Q: The target is tubulin-specific chaperone A from Bacillariophyta: MPRQATKADPQKQLMIKVKACQRLIKEAAYYEKETKENEERLQKMKDEQKDPYDIKKFEEVLGESQMMIPESIGRRDKALDDLRDFVSVLEKDEAENNDLMTCEWMVEAKKLAPSEKKTADEGEDVAITAVDGLAEGEAF

The starting minibinder is: SSSAIRKILKALLEIAYEIDGDEDDIEVLRWFDELDEEDFDEYFIEFVLRVIRRKIRIREIEKRSQ

Computed backbone of the complex, before any changes:
């Protein structure tokens, strides 16, 4: 955006959220790839019967990589949820945000965080909520 | 400054790539070039530092194992 009229500019906010998602997706994928590659390196060290001390040290390095996977996925998913929620807010006020609905950042946002699963409402709307007594159903 | 930190981190990544030719380093360097200053935050700095640290540790282990 060559110009920012206000801090609450919806197009700028959308751009920032999309960029954050793109980065966090790449970073989470990097940790997963790094861990997989290092698992292969570790197995090769074991197959070649390298010094047990070196194998142990490499296992420590691998363990640190493994710890980063759930954290990076969590940050990624939180950013995607935030983006999806923001898009949902913009869609509720479509008349005022009409031009925004076709901008490049909205197109990318819908690719990254689609509001799919809207057909999943069937599971909720089924007779499960009938008179069956929800208290024991969910606690169950 | 954050500009100086960015230049230093990029130079370290370039050196790491020149040493071992790891394709993952090229990918991280591309991300580095794509970031605006506003996107260069503490989380990305930590990510890059972790990449560099791991390559050093792996190289030390592999060099000893020769």
């Amino acid at each position: 955006m060559p110009r920012q009229a206000t801090k609450a500019d919806p197009q700028k906010q959308l751009m920032i959220k999309v960029k954050a998602c793109q980065r966090l997706i790449k970073e989470a994928a990097y940790y997963e790839k790094e861990t997989k590659e290092n698992e292969e390196r570790l197995q090769k060290m074991k197959d070649e019967q390298k010094d047990p001390y070196d194998i142990k040290k490499f296992e420590e390095v691998l363990g640190e990589s493994q710890m980063m996977i759930p954290e990076s996925i969590g940050r990624r998913d939180k950013a995607l949820d935030d983006l999806r929620d923001f898009v949902s807010v913009l869609e509720k006020d479509e008349a005022e945000n009409n031009d925004l609905m076709t901008c490049e950042w909205m197109v990318e946002a819908k690719k990254l965080a689609p509001s799919e699963k809207k057909t999943a409402d069937e599971g909720e709307d089924v007779a499960i909520t009938a008179v069956d007594g929800l208290a024991e159903g969910e606690a169950f | 400054s954050s500009s100086a930190i960015r230049k230093i981190l990029k130079a370290l990544l370039e050196i790491a790539y020149e040493i071992d030719g790891d394709e993952d380093d090229i990918e991280v360097l591309r991300w580095f070039d794509e970031l605006d200053e506003e996107d260069f935050d503490e989380y990305f700095i930590e990510f890059v530092l972790r990449v560099i640290r791991r390559k050093i540790r792996i190289r030390e282990i592999e060099k000893r194992s020769q």

A: All structures and binding effects here are inferred by computation, not observed.

Q: Take binder edits Asp22Trp+Asp41Gln+Arg57Asp+Ile58Met. Asp22 lies near target Glu37, Asp41 and Arg57 pair with target Arg23 and Glu64, and Ile58 touches target Phe58 and Val61. Does binding drop?

A: Yes, predicted binding drops, and the mutant finds no reliable placement. Removing two salt bridges may contribute.

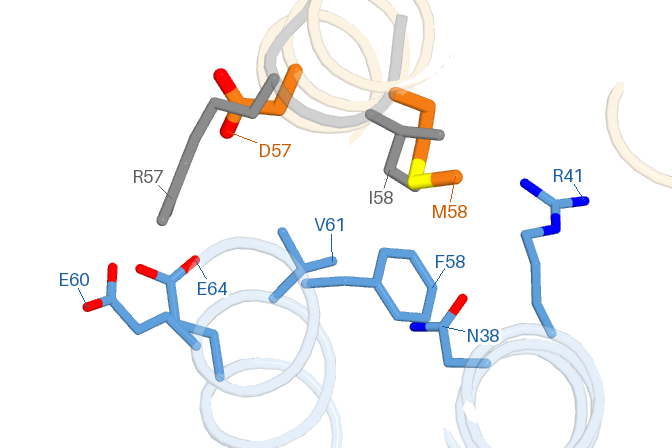
Ile58Met and Arg57Asp near target Phe58, Val61 and Glu64, with old side chains gray, new ones orange and target residues blue. Each close-up shows one of several predicted models, with close polar atoms joined by dashes; the description keeps to bonds found in a majority of the models.

Q: Arg50 touches target Met68, and Ile61 meets target Asp54, Lys57 and Phe58. Is Arg50Met+Ile61Arg less sticky?

A: Yes, it is predicted to be less sticky. Its placement is uncertain, so contacts cannot explain why.

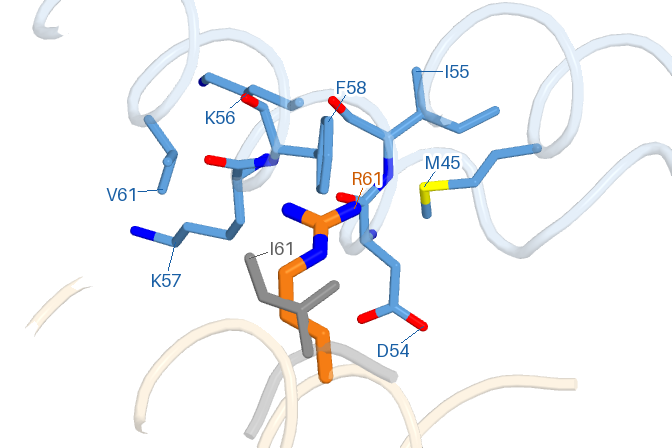
Ile61Arg, overlaid on the earlier pose, near target Asp54, Lys57 and Phe58.

Q: Asp24, in helix 2, touches target Tyr30 and pairs with Lys33, close to Glu37. Is Asp24Leu a better binder?

A: Yes, it is predicted to bind better and becomes the working design. Leucine lies against target Tyr30, Lys33, Glu34 and Glu37. Covering their nonpolar parts and removing repulsion with Glu37 probably outweighs the lost salt bridge.

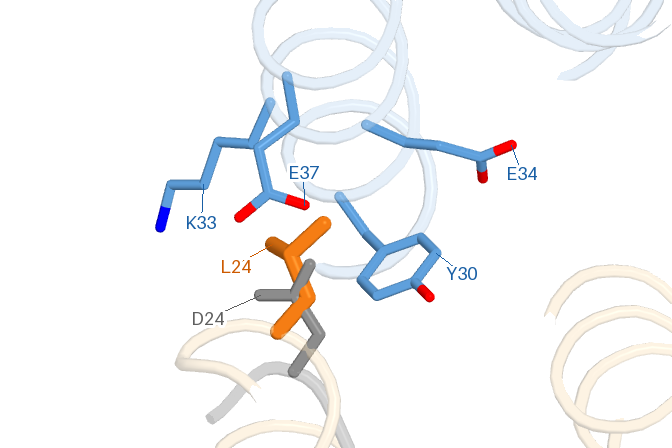
Asp24Leu with target Tyr30, Lys33, Glu34 and Glu37.

Q: In helix 3, Arg50 now touches target Tyr31 and Met68, while Ile61 keeps its three partners. Could Arg50Glu+Ile61Thr weaken the interaction?

A: Yes, it is expected to weaken greatly. Glutamate only grazes target Tyr31, and threonine retains just Phe58. Both shorter side chains cover less surface, so either could be responsible.

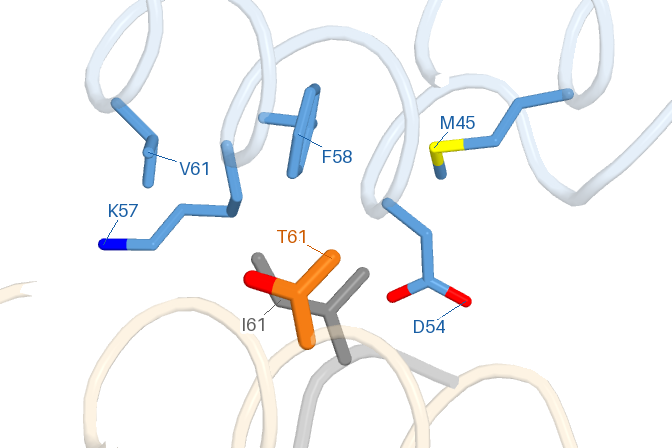
Ile61Thr with target Asp54, Lys57 and Phe58.

Q: My budget covers only improvements. Does Leu24Trp+Trp31Glu+Ile61Ser+Ser65Arg qualify? Besides the Leu24 and Ile61 contacts, Trp31 touches target Lys26, Glu27 and Tyr30, and Ser65 hydrogen-bonds to target Asp54.

A: It doesn't; predicted binding falls sharply and the pose changes. Trp24 takes over Trp31's partners, Glu31 and Arg65 pair with target Arg23 and Asp54, and Ser61 loses steady contact. The new bridges apparently cannot replace the original packing.

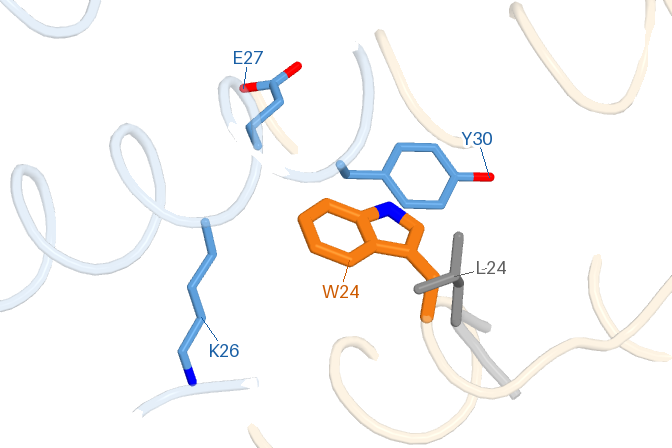
Leu24Trp near target Lys26, Glu27 and Tyr30, with the old binder overlaid on the new pose.

Q: Judge Leu24Phe+Arg50Lys, at the positions touching target Tyr30 and Tyr31, respectively. Does binding drop?

A: Yes, it drops in the prediction. Phenylalanine keeps target Tyr30 and Lys33 but misses Glu34 and Glu37, while lysine merely brushes Tyr31 and Met68. Both seem to fit less closely.

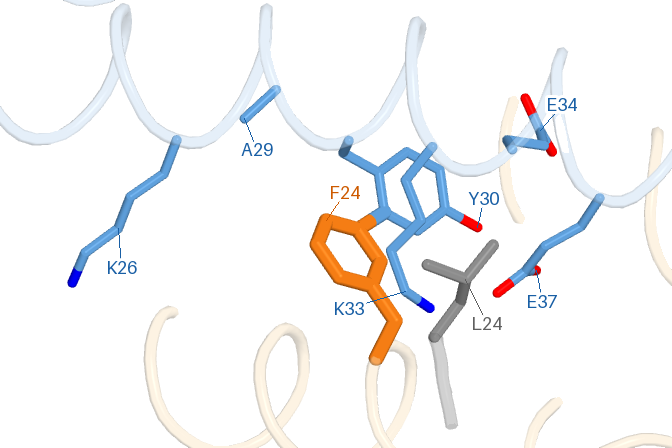
Leu24Phe with target Tyr30, Lys33, Glu34 and Glu37.

Q: Phe44, in helix 3, only skims target Arg23 and Glu27. Does Phe44His make the binder less sticky?

A: Yes, less sticky as modelled, although histidine hydrogen-bonds to both. The contacts don't explain this; perhaps those bonds fail to repay the cost of shedding water.

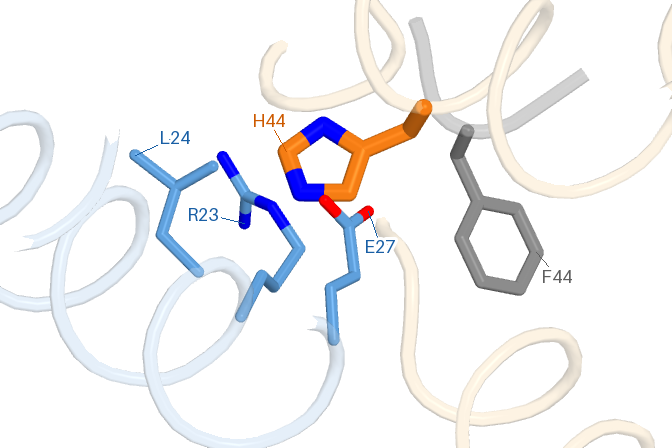
Phe44His with target Arg23 and Glu27.

Q: Does Glu23Asp+Trp31Met+Asp39Val+Ser65Asn beat the working design? Glu23 has no steady partner, Trp31 touches target Lys26, Glu27 and Tyr30, loop residue Asp39 touches target Lys19, and Ser65 bonds to target Asp54.

A: Yes, it is the better predicted binder, and all four edits carry forward. Val39 nestles against target Ile16, Lys19 and Ala20, its backbone hydrogen-bonding to Arg23. Met31 gives up target Tyr30, Asn65 keeps the bond, and Asp23 remains unengaged. Valine's hydrophobic packing is a plausible cause, though not isolated.

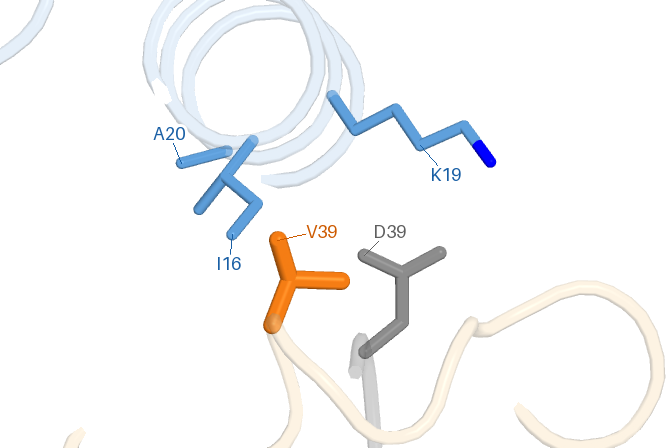
Asp39Val with target Ile16, Lys19 and Ala20.

Q: Phe47 rests on target Glu27, Tyr30 and Tyr31, and Ile61 on Asp54, Lys57 and Phe58. Could Phe47Ile+Ile61Val weaken the interaction?

A: Yes, the predicted weakening is large. Ile47 keeps the same partners, while Val61 touches target Met45 and Asp54, losing Lys57 and Phe58. The missing ring, the shorter reach, or both may matter.

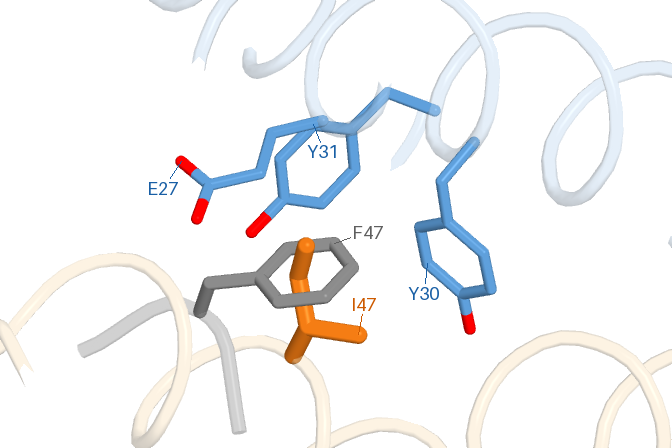
Phe47Ile with target Glu27, Tyr30 and Tyr31.

Q: Asp22 sits near like-charged target Glu37, and Leu24 now touches target Tyr30, Glu34 and Glu37. Does Asp22Asn+Leu24Phe qualify as an improvement?

A: It doesn't; computed binding goes down. Asparagine makes no lasting contact, phenylalanine again misses both glutamates, and binder salt bridges to target Lys26 and Lys33 disappear. Any relief from repulsion seems insufficient.

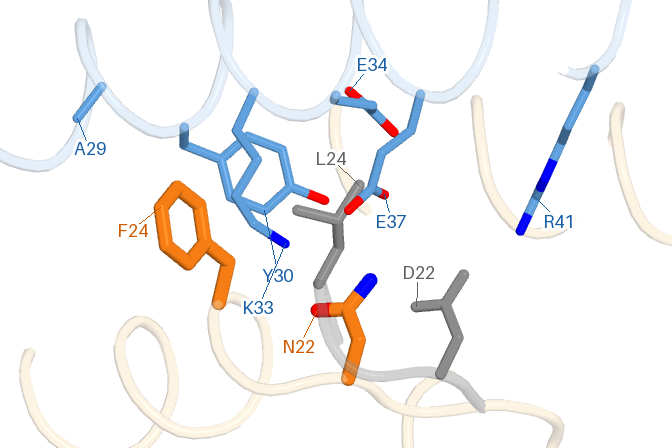
Leu24Phe and Asp22Asn near target Tyr30, Lys33 and Glu37.

Q: Judge Leu24Val+Glu34Asp. Leu24 has those same partners, and binder Glu34 pairs with target Lys26. Does binding drop?

A: Yes, a drop is predicted. Valine touches only target Tyr30, and aspartate loses the salt bridge. Each keeps its chemical character but is probably too short.

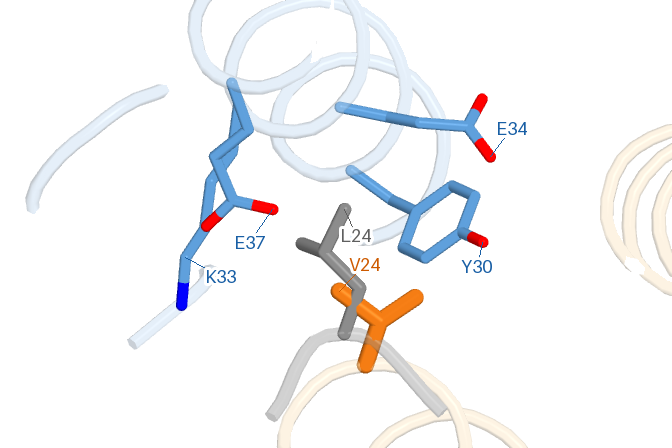
Leu24Val with target Tyr30, Lys33, Glu34 and Glu37.

Q: Val28, in helix 2, sits against target Tyr30. Is Val28Ile less sticky?

A: Yes, far less sticky by prediction. Isoleucine still touches Tyr30, but binder Arg54 loses its bridge to target Glu37. The extra carbon may crowd a snug spot, though the contacts hardly explain so large a loss.

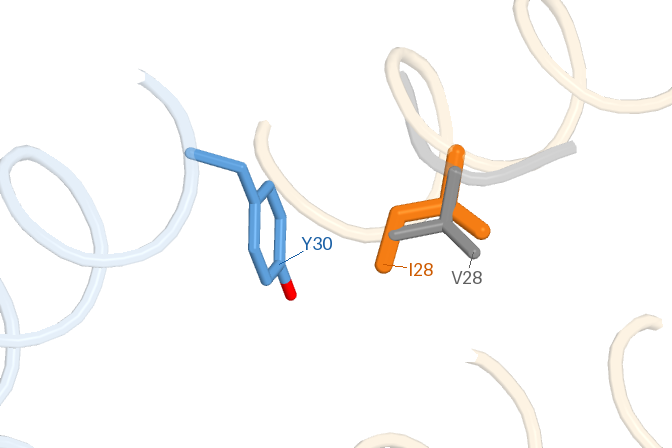
Val28Ile with target Tyr30.

Q: Binder Glu27 pairs with target Lys33, and Ile58 touches target Arg41 and Phe58. Is Glu27Phe+Ile58Leu the better binder?

A: No, they are predicted to be on par, so the working design stays. Phenylalanine spreads across target Lys26, Tyr30 and Lys33, and leucine keeps isoleucine's partners. New packing may offset the lost bridge.

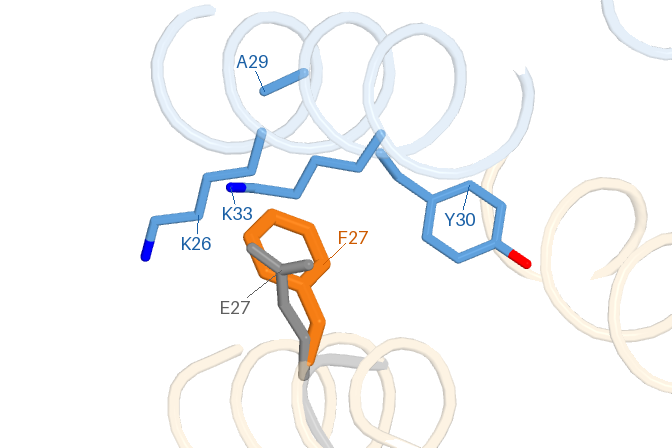
Glu27Phe with target Lys26, Tyr30 and Lys33.

Q: Could Leu24Gln+Glu27Ile+Val28Ile+Arg57Thr weaken the interaction? The first three positions contact target Tyr30 or Lys33, while Arg57 pairs with target Glu60 and Glu64 and touches Val61.

A: Yes, it likely weakens it severely. Gln24 touches only target Tyr30 and Lys33, Ile27 grazes Lys26, Ile28 stays on Tyr30, and Thr57 keeps just Val61. Lost salt bridges may contribute, but Val28Ile alone already gives a large predicted loss.

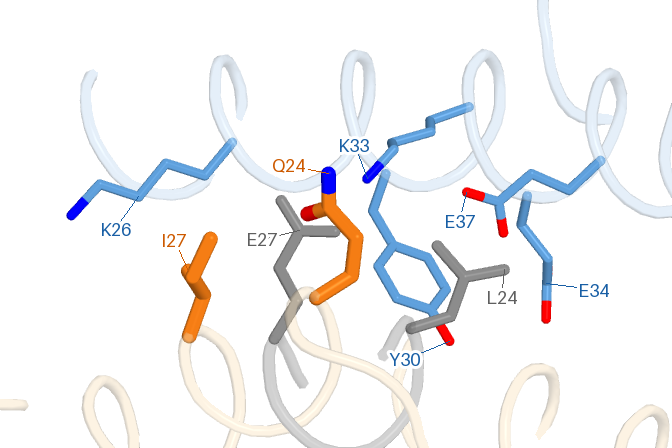
Leu24Gln and Glu27Ile near target Lys26, Tyr30 and Lys33.

Q: Val28 touches target Tyr30, and Tyr43 touches target Leu24 and Arg75. Does Val28Ile+Tyr43Asp earn a place in my budget?

A: It doesn't; predicted binding declines. Ile28 still meets target Tyr30, while Asp43 leaves both partners and just brushes Arg23. The loss is milder than with Val28Ile alone, so Tyr43Asp cannot be blamed, and the contacts don't explain the difference.

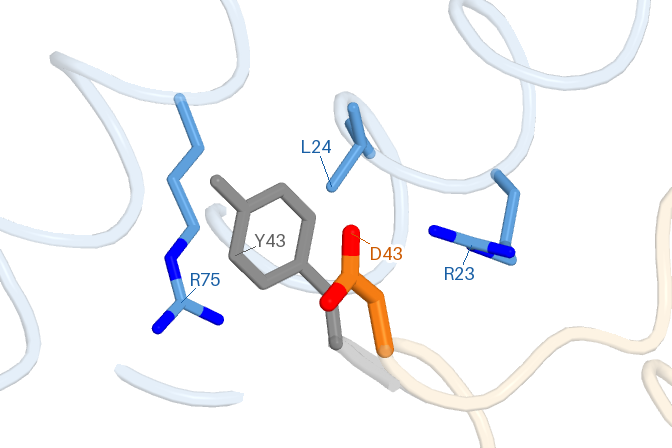
Tyr43Asp near target Arg23, Leu24 and Arg75.

Q: Judge Ala4Glu+Arg50His. Ala4, in helix 1, has no steady target contact, and Arg50 touches target Tyr31 and Met68. Does binding drop?

A: No, predicted binding climbs, making this the working design. Histidine fits against target Tyr31, Glu34 and Glu64 and hydrogen-bonds to Glu34, so a compact polar ring seems to suit this spot. Glu4 makes no steady contact, though an indirect contribution remains possible.

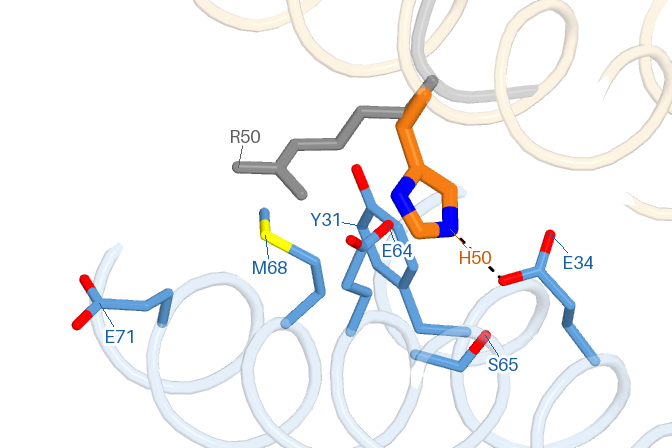
Arg50His with target Tyr31, Glu34, Glu64 and Met68.

Q: Leu24 touches target Tyr30, Lys33, Glu34 and Glu37. Is Leu24Ile less sticky?

A: Yes, it is modelled as less sticky. Isoleucine keeps only Tyr30, and binder Glu27 loses its bridge to target Lys33. The two isomers are equally large, so branching nearer the backbone probably spoils the fit.

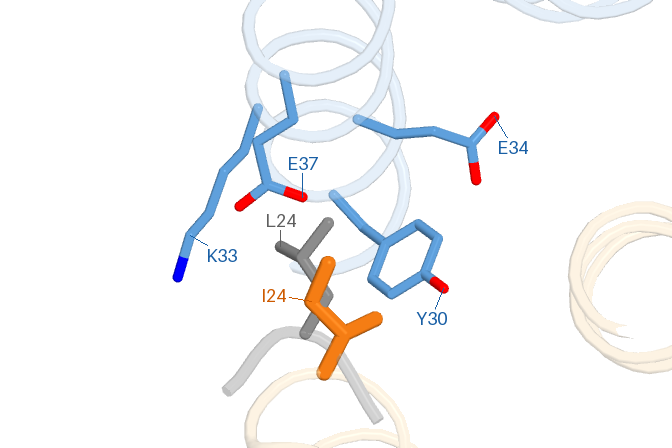
Leu24Ile with target Tyr30, Lys33, Glu34 and Glu37.

Q: Which design is best overall?

A: The one carrying Ala4Glu+Glu23Asp+Asp24Leu+Trp31Met+Asp39Val+Arg50His+Ser65Asn, predicted to bind far better than the start, with a confidently modelled interface.

Its sequence is: SSSEIRKILKALLEIAYEIDGDDLDIEVLRMFDELDEEVFDEYFIEFVLHVIRRKIRIREIEKRNQ

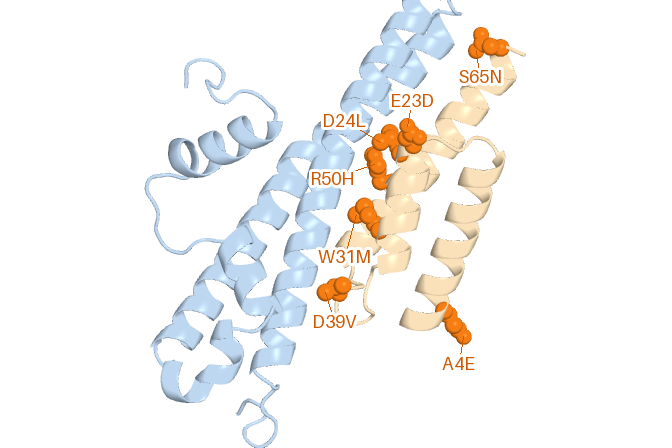
The final complex, with the target pale blue, the binder pale orange and side chains differing from the start as orange spheres.

Q: What does this target want from a binder?

A: The predictions favor closely fitted nonpolar side chains around target Tyr30, especially binder Leu24 and Val28. With evidence only from combined edits, they also favor aromatic Phe47 there, Val39 against target Ile16 and Ala20, His50 beside target Tyr31 and Glu34, and Ile61 on target Phe58.

Charged residues accompany this packing: binder Glu34 and Asp41 pair with target Lys26 and Arg23, while binder Arg54 and Arg57 meet target glutamates. The predictions disfavor isoleucine at binder position 24 or 28 and histidine at 44, and every mutant replacing Ile61 fares worse. Even a conservative swap or an added hydrogen bond can lower predicted binding.